Student: The target is a muconolactone isomerase domain-containing protein from Bacteroidota.

Target sequence: MKRVQVNIINYLNKITNLQELMPKEFAVVGQWKEQGILEHLYVKDDNTGAFLVFKDTDEARVKELISTLPMFKYFDNVVYSSTEMQF

Starting minibinder: GREEAERLLEFINEFERNVLDWVDEALRGNGILSGAIMAVKFARNLFRNISRALAAAGDSEGSRAVRRRIREADEELARVEAELRRRYAERKAQ

Here is the predicted structure of the unmutated complex.
């Protein structure tokens, strides 16, 4: 089964309104979870970003979805990987 | 210093208030429960990282006050997270 893996690198110290933006960010991510296109979300323990796993889609669509996030313009980097699930 | 500790306390209080406002919206049916759960978990992890950084930087009255406040916030958010997960499971079962 195909999955699109996303690694978001986001150093929070440059975001002056984090307390306003973070709930809005998770509202969008929560919607993806409810829709079934987002399978997993892992917030990095050191708060430097997240890993996301998307199913039933392709890398181009995932790039569009990620670009709609309220915090997208603050991301330091986003790495997309198209993968095949082995087990 | 004391001034830095006061700014951190203000940030923690404001951040928690914003998260709890989203939780209230979600519990009233005006928001997304999975998003609220993520926000609570994010806040708890962020606060714990602040506490660790303060402990590593040294021991001071201000550091202890902020870390004490973080423990209180984490305990409250733990109860909130458990309730959100219960409600989320109920909604998914329908």
């Amino acid at each position: 089964m195909k999955r699109v893996q996303v690694n978001i690198i986001n150093y929070l110290n440059k975001i002056t309104n984090l307390q306003e933006l973070m709930p809005k960010e998770f509202a969008v991510v929560g919607q993806w979870k409810e829709q079934g296109i987002l399978e997993h979300l892992y917030v990095k323990d050191d708060n430097t970003g997240a890993f996301l796993v998307f199913k039933d889609t392709d890398e181009a669509r995932v790039k569009e979805l990620i670009s709609t996030l309220p915090m997208f313009k603050y991301f330091d980097n986003v790495v997309y990987s198209s993968t095949e699930m082995q087990f | 210093g004391r001034e830095e500790a006061e700014r951190l306390l203000e940030f923690i209080n404001e951040f928690e208030r914003n998260v709890l406002d989203w939780v209230d919206e979600a519990l009233r049916g005006n928001g997304i429960l999975s998003g609220a759960i993520m926000a609570v978990k994010f806040a708890r992890n962020l606060f714990r990282n602040i506490s660790r950084a303060l402990a590593a930087a040294g021991d001071s009255e201000g550091s202890r006050a902020v870390r004490r406040r973080i423990r209180e916030a984490d305990e409250e958010l733990a109860r909130v997270e458990a309730e959100l997960r219960r409600r989320y499971a109920e909604r998914k079962a329908q």

Tutor: All structures and binding outcomes here are computed predictions rather than measurements.

Student: Is the binder predicted to bind better with Ala39→Arg + Tyr88→Arg?

Tutor: No, far worse. Binder Ala39 grazes target Phe26, and binder Tyr88 grazes target Lys33 and Glu34. With the arginines, no reliable complex emerges. A long, charged side chain may fit poorly beside Phe26, but either substitution could be responsible. The starting design remains the parent sequence.

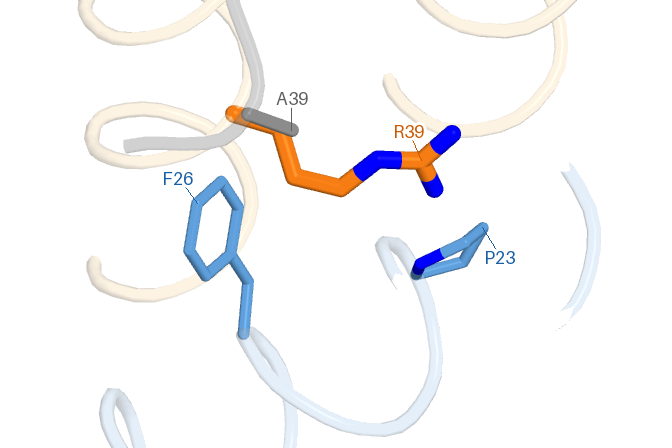
Ala39→Arg near target Pro23 and Phe26, with the old side chain gray, the new one orange and target residues blue. Each close-up shows one of several predicted models, with close polar atoms joined by dashes; only those that persist from model to model count as bonds in the text.

Student: Quick check on Leu46→Ala + Asn49→Thr: predicted gain, loss or wash?

Tutor: A large loss. Binder Leu46 rests against target Asn47, while binder Asn49 hydrogen-bonds to Asn47 and the backbone of target Asp45. The variant has no dependable placement, perhaps because the shorter side chains cannot reach that target loop.

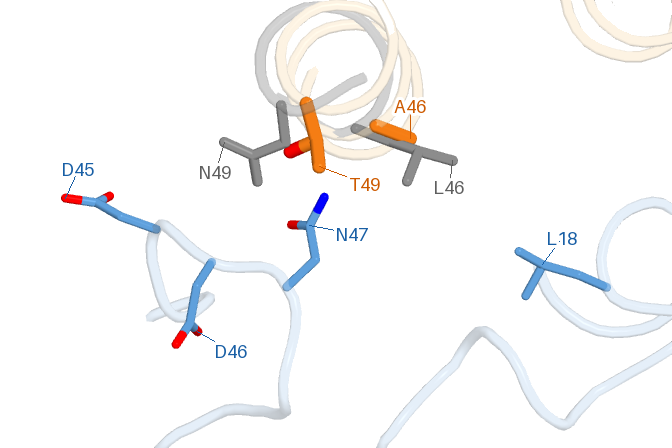
Leu46→Ala + Asn49→Thr with target Leu18, Asp45, Asp46 and Asn47.

Student: Which way should Glu14→Ser + Met38→Leu shift affinity?

Tutor: Neither way; predicted affinity is about unchanged, so the parent stays. Binder Ser14 still hydrogen-bonds to target Gln19, though with less packing. Binder Leu38 covers the same hydrophobic patch as methionine, target Phe26, Val29 and Leu41. Gains and losses elsewhere appear to cancel.

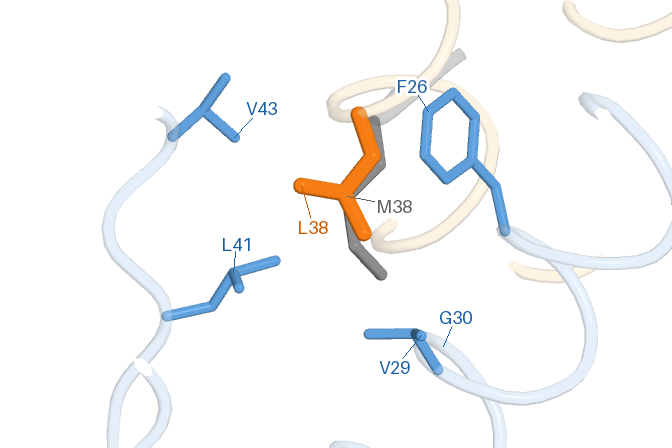
Met38→Leu with target Phe26, Val29, Gly30, Leu41 and Val43.

Student: Does Phe15→Val + Gly35→Ala improve predicted binding?

Tutor: No, it is worse. Binder Phe15 lies against target Leu18, Gln19 and Met22, whereas the smaller valine only brushes the latter two. Binder Ala35 adds a methyl group near target Phe26, Ala27 and Gly30, and binder Ser34 loses its hydrogen bond to the Gly30 backbone. Lost packing and crowding are both plausible causes.

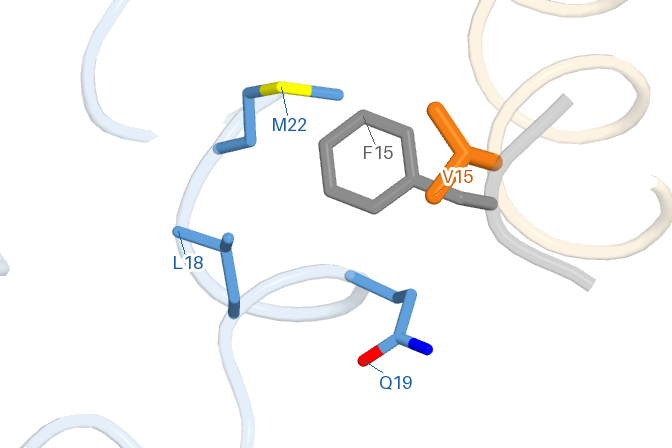
Phe15→Val with target Leu18, Gln19 and Met22.

Student: Is Met38→Ile + Leu46→Ser an expected gain, loss or wash?

Tutor: A loss. Binder Ile38 keeps methionine's partners, and binder Ser46 trades packing for a hydrogen bond to target Asn47. Nearby, binder Asn49 lets go of the target's Asp45 backbone and binder Phe42 leaves target Val43. The new bond may be a poor replacement for leucine's bulk, although isoleucine could share the blame.

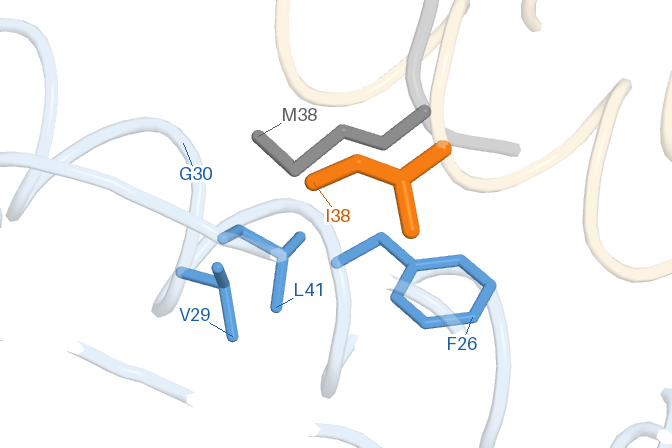
Met38→Ile with target Phe26, Val29, Gly30 and Leu41.

Student: Predict the direction of affinity with Glu14→Asp + Ile32→Met.

Tutor: Downward; affinity likely drops. In the parent, binder Glu14 hydrogen-bonds to and leans on target Gln19, and Ile32, in a binder loop, sits against target Gly30 and Gln31. Both substitutions look conservative, yet the variant cannot be placed with confidence, so the contacts leave the cause open.

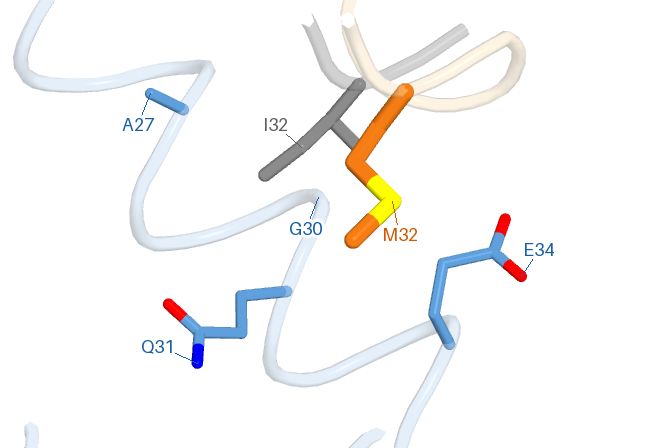
Ile32→Met with target Ala27, Gly30, Gln31 and Glu34.

Student: Is binding expected to be better with Leu46→Thr?

Tutor: No, worse. The binder's leucine contact with target Asn47 looks modest, but replacing it is enough to make the modelled complex uncertain. Threonine is shorter, more polar and less suited to a helix, so leucine may supply both nonpolar reach and support for the binder's second helix.

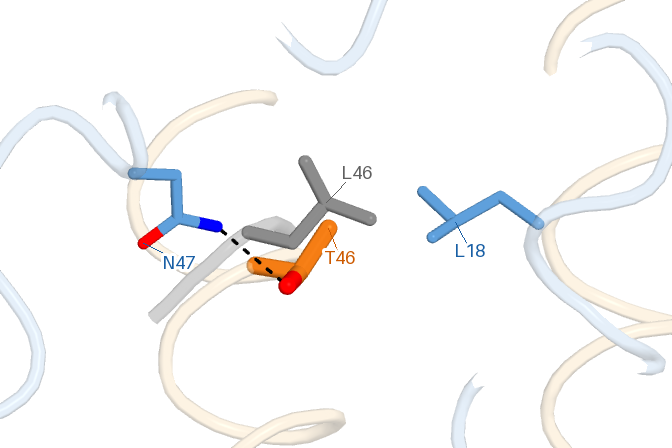
Leu46→Thr with target Leu18 and Asn47.

Student: Gain, loss or wash for Ile32→Pro + Asn45→Arg?

Tutor: A predicted gain, and this becomes the parent sequence. Binder Pro32 keeps the packing against target Gly30 and Gln31 and may stiffen its loop. Binder Asn45 hydrogen-bonds to target Asn47 and the Asp45 backbone; arginine instead lies along that aspartate and forms a salt bridge with it. Binder Phe11 also picks up target Gln19. The charge pairing is an attractive explanation, but this step cannot separate it from the proline.

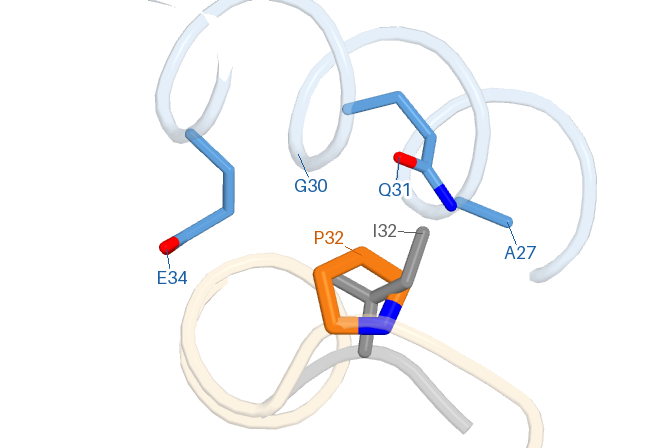
Ile32→Pro with target Ala27, Gly30, Gln31 and Glu34.

Student: Where does Phe42→Ile + Leu46→Gln send affinity?

Tutor: Sharply downward in the prediction, with no trustworthy binding arrangement. The parent's Phe42 spans target Leu12, Met22, Phe26, Val43 and Asn47, a mostly hydrophobic surface that isoleucine may be too small to fill. Glutamine also removes the leucine beside target Asn47, so both could contribute.

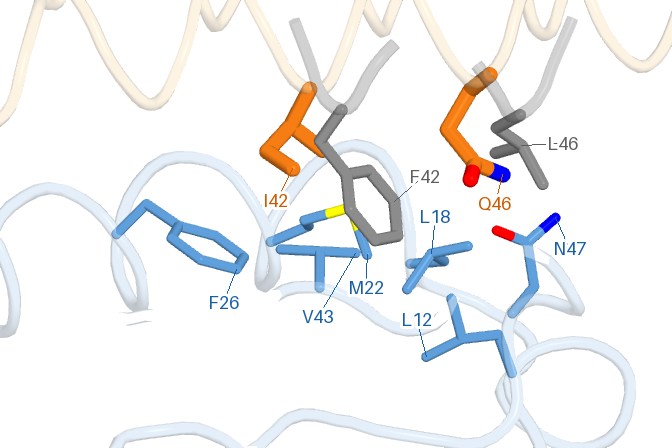
Phe42→Ile + Leu46→Gln with target Leu12, Leu18, Met22, Phe26, Val43 and Asn47.

Student: Does Phe42→Tyr give better predicted binding?

Tutor: No, about the same, and phenylalanine stays. Binder Tyr42 retains target Met22, Phe26, Val43 and Asn47 but loses Leu12, while binder Met38 gains target Lys33. The aromatic ring seems to do the work, with no evident benefit from the hydroxyl.

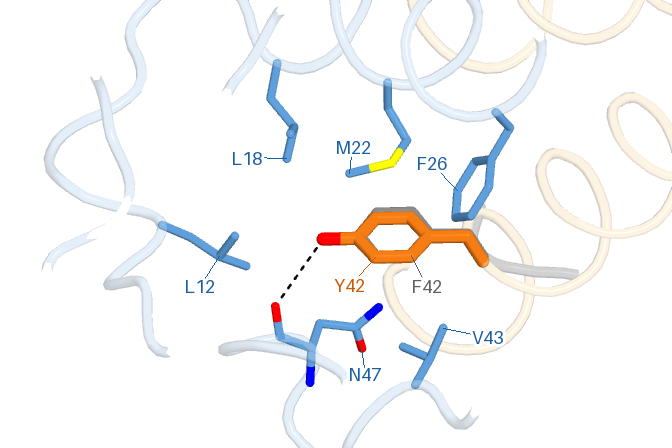
Phe42→Tyr with target Leu12, Leu18, Met22, Phe26, Val43 and Asn47.

Student: Quick check on Phe15→His: gain, loss or wash?

Tutor: A large predicted loss, leaving no convincing complex. Histidine keeps a ring but is smaller and much more polar, probably a poor match for target Leu18 and Met22. Together with the valine result, this suggests that binder position 15 needs both size and hydrophobicity.

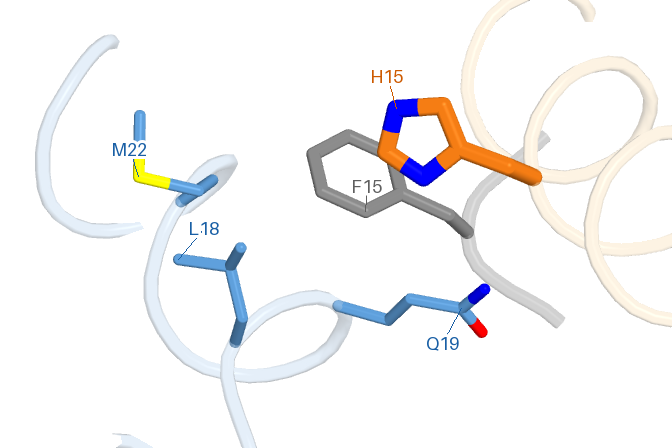
Phe15→His with target Leu18, Gln19 and Met22.

Student: Which direction do you expect for Ser51→Ala + Ala73→Ile?

Tutor: Upward; affinity likely rises, and both substitutions enter the parent sequence. Neither binder position touches the target consistently, before or after, and the only new contact is binder Pro32 against target Glu34. That does little to explain the gain. Alanine might steady the second helix, or isoleucine improve the binder's internal packing from the third.

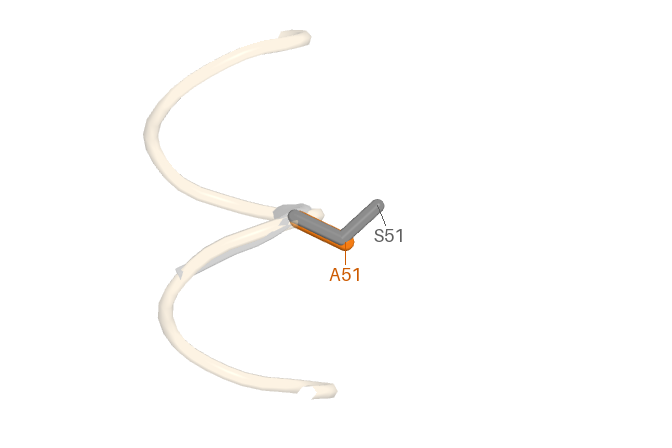
Ser51→Ala, with no target residue close enough to be drawn.

Student: Is the binder predicted to do better with Leu46→Pro?

Tutor: No, far worse; its position on the target becomes unclear. Proline gives up leucine's reach toward target Asn47 and lacks the backbone hydrogen a helix needs. It probably distorts the segment carrying binder Phe42, Arg45 and Asn49.

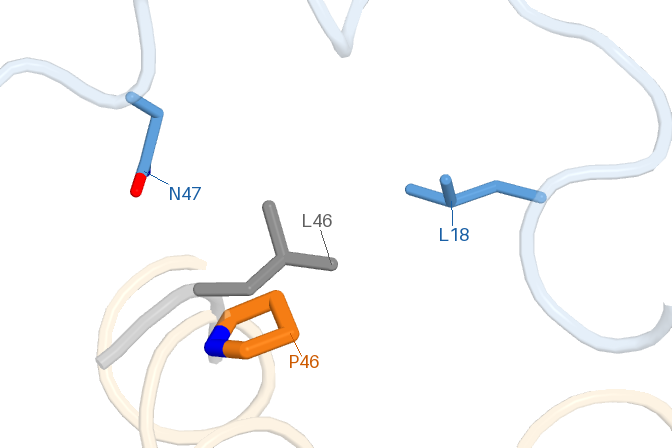
Leu46→Pro with target Leu18 and Asn47.

Student: How about Gly35→Ala + Arg45→Ala: gain, loss or wash?

Tutor: A large predicted loss, without a credible docked structure. Alanine removes the binder arginine that lies against target Asp45, and adds bulk where binder Gly35 just meets target Phe26 and Gly30. Both steps containing Gly35→Ala lose ground, which hints at a tight space, but neither tests it alone.

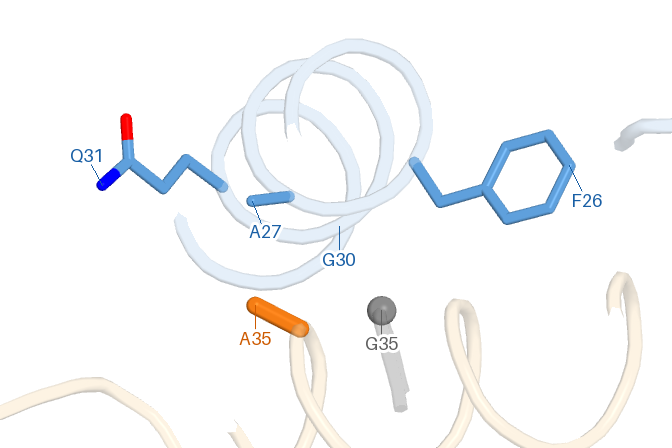
Gly35→Ala with target Phe26, Ala27, Gly30 and Gln31.

Student: Predict how Trp22→Met shifts affinity.

Tutor: Strongly upward in the prediction, making this the new parent sequence. Binder Trp22 rests only on target Ala27 in the preceding design, while methionine reaches target Pro23, Phe26 and Ala27. Binder Pro32 now meets Ala27 too. A slender, flexible hydrophobic chain probably follows this helix surface better than a broad, rigid ring.

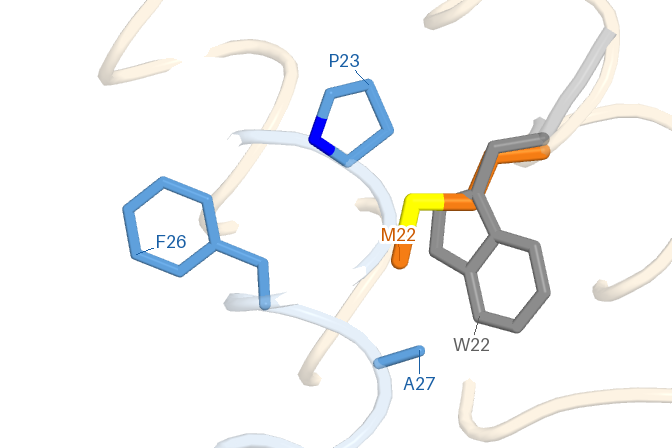
Trp22→Met with target Pro23, Phe26 and Ala27.

Student: Does Phe15→Ser + Asn18→Asp strengthen predicted binding?

Tutor: No, it is far worse. Binder Ser15 hydrogen-bonds to target Gln19 but gives up the ring's packing there and on target Leu18 and Met22. Binder Asp18 loses asparagine's bond to the Gln19 backbone, plausibly because it lacks a side-chain donor. Binder Glu14 also detaches from Gln19, and binder Phe11 from Leu18. Binder Phe42 gains Leu18, evidently too little to compensate.

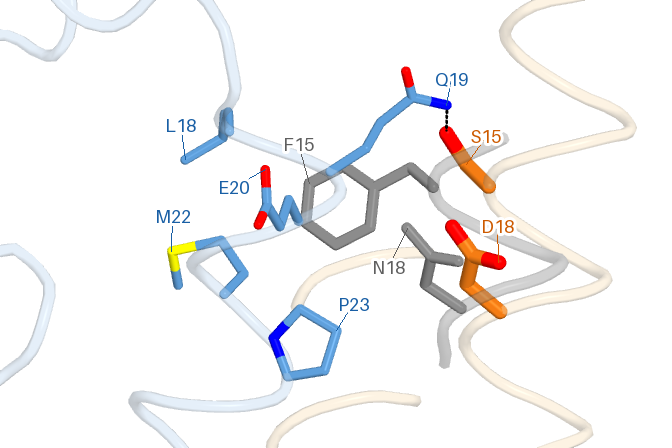
Phe15→Ser + Asn18→Asp with target Leu18, Gln19, Glu20, Met22 and Pro23.

Student: And Ala53→Glu: gain, loss or wash?

Tutor: A predicted wash, so alanine stays. Neither side chain at binder position 53 makes lasting contact with the target, and the added charge probably faces solvent.

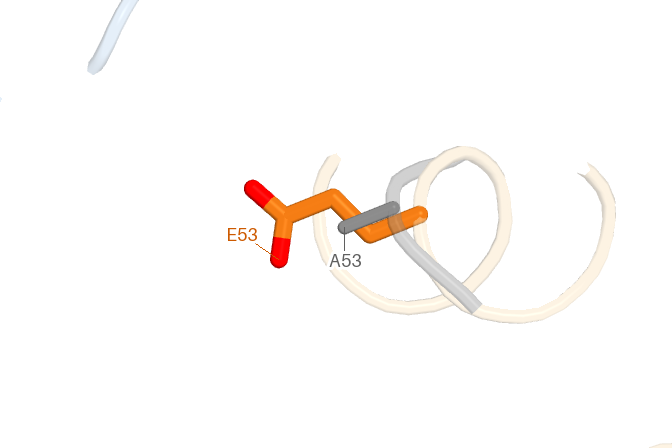
Ala53→Glu, with no target residue close enough to be drawn.

Student: Which design comes out best overall?

Tutor: The one carrying Trp22→Met + Ile32→Pro + Asn45→Arg + Ser51→Ala + Ala73→Ile. It is predicted to bind far better than the start, with a confidently modelled interface.

Final sequence: GREEAERLLEFINEFERNVLDMVDEALRGNGPLSGAIMAVKFARRLFRNIARALAAAGDSEGSRAVRRRIREIDEELARVEAELRRRYAERKAQ

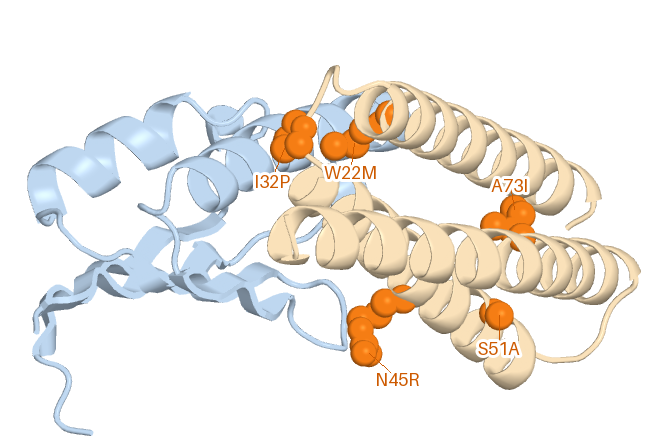
The whole final complex, with the target pale blue, the binder pale orange and side chains that differ from the start as orange spheres.

Student: What does this target want from a binder?

Tutor: The predictions favor hydrophobic coverage of the target's helical surface from Leu18 to Gly30. On the binder, that means phenylalanine at 15 against target Leu18 and Met22, flexible methionine at 22 against target Pro23, Phe26 and Ala27, methionine or perhaps leucine at 38, and an aromatic ring at 42 against target Met22, Phe26 and Val43.

Around that center, the favored design has binder Glu14 and Asn18 hydrogen-bonding to target Gln19. Binder Pro32 and Ser34 meet the region around target Gly30, and binder Ser34 and Arg91 engage target Glu34. The target's loop takes binder Arg45 opposite Asp45, Leu46 against Asn47, and Asn49 for hydrogen bonds. Binder Ala51 and Ile73 seem to help indirectly as a pair.

The predictions argue against shrinking binder Phe15 or making it polar, and against replacing binder Leu46, especially with proline. More tentatively, since the evidence comes from paired substitutions, they favor keeping binder positions 35 and 39 small and preserving the ring at 42.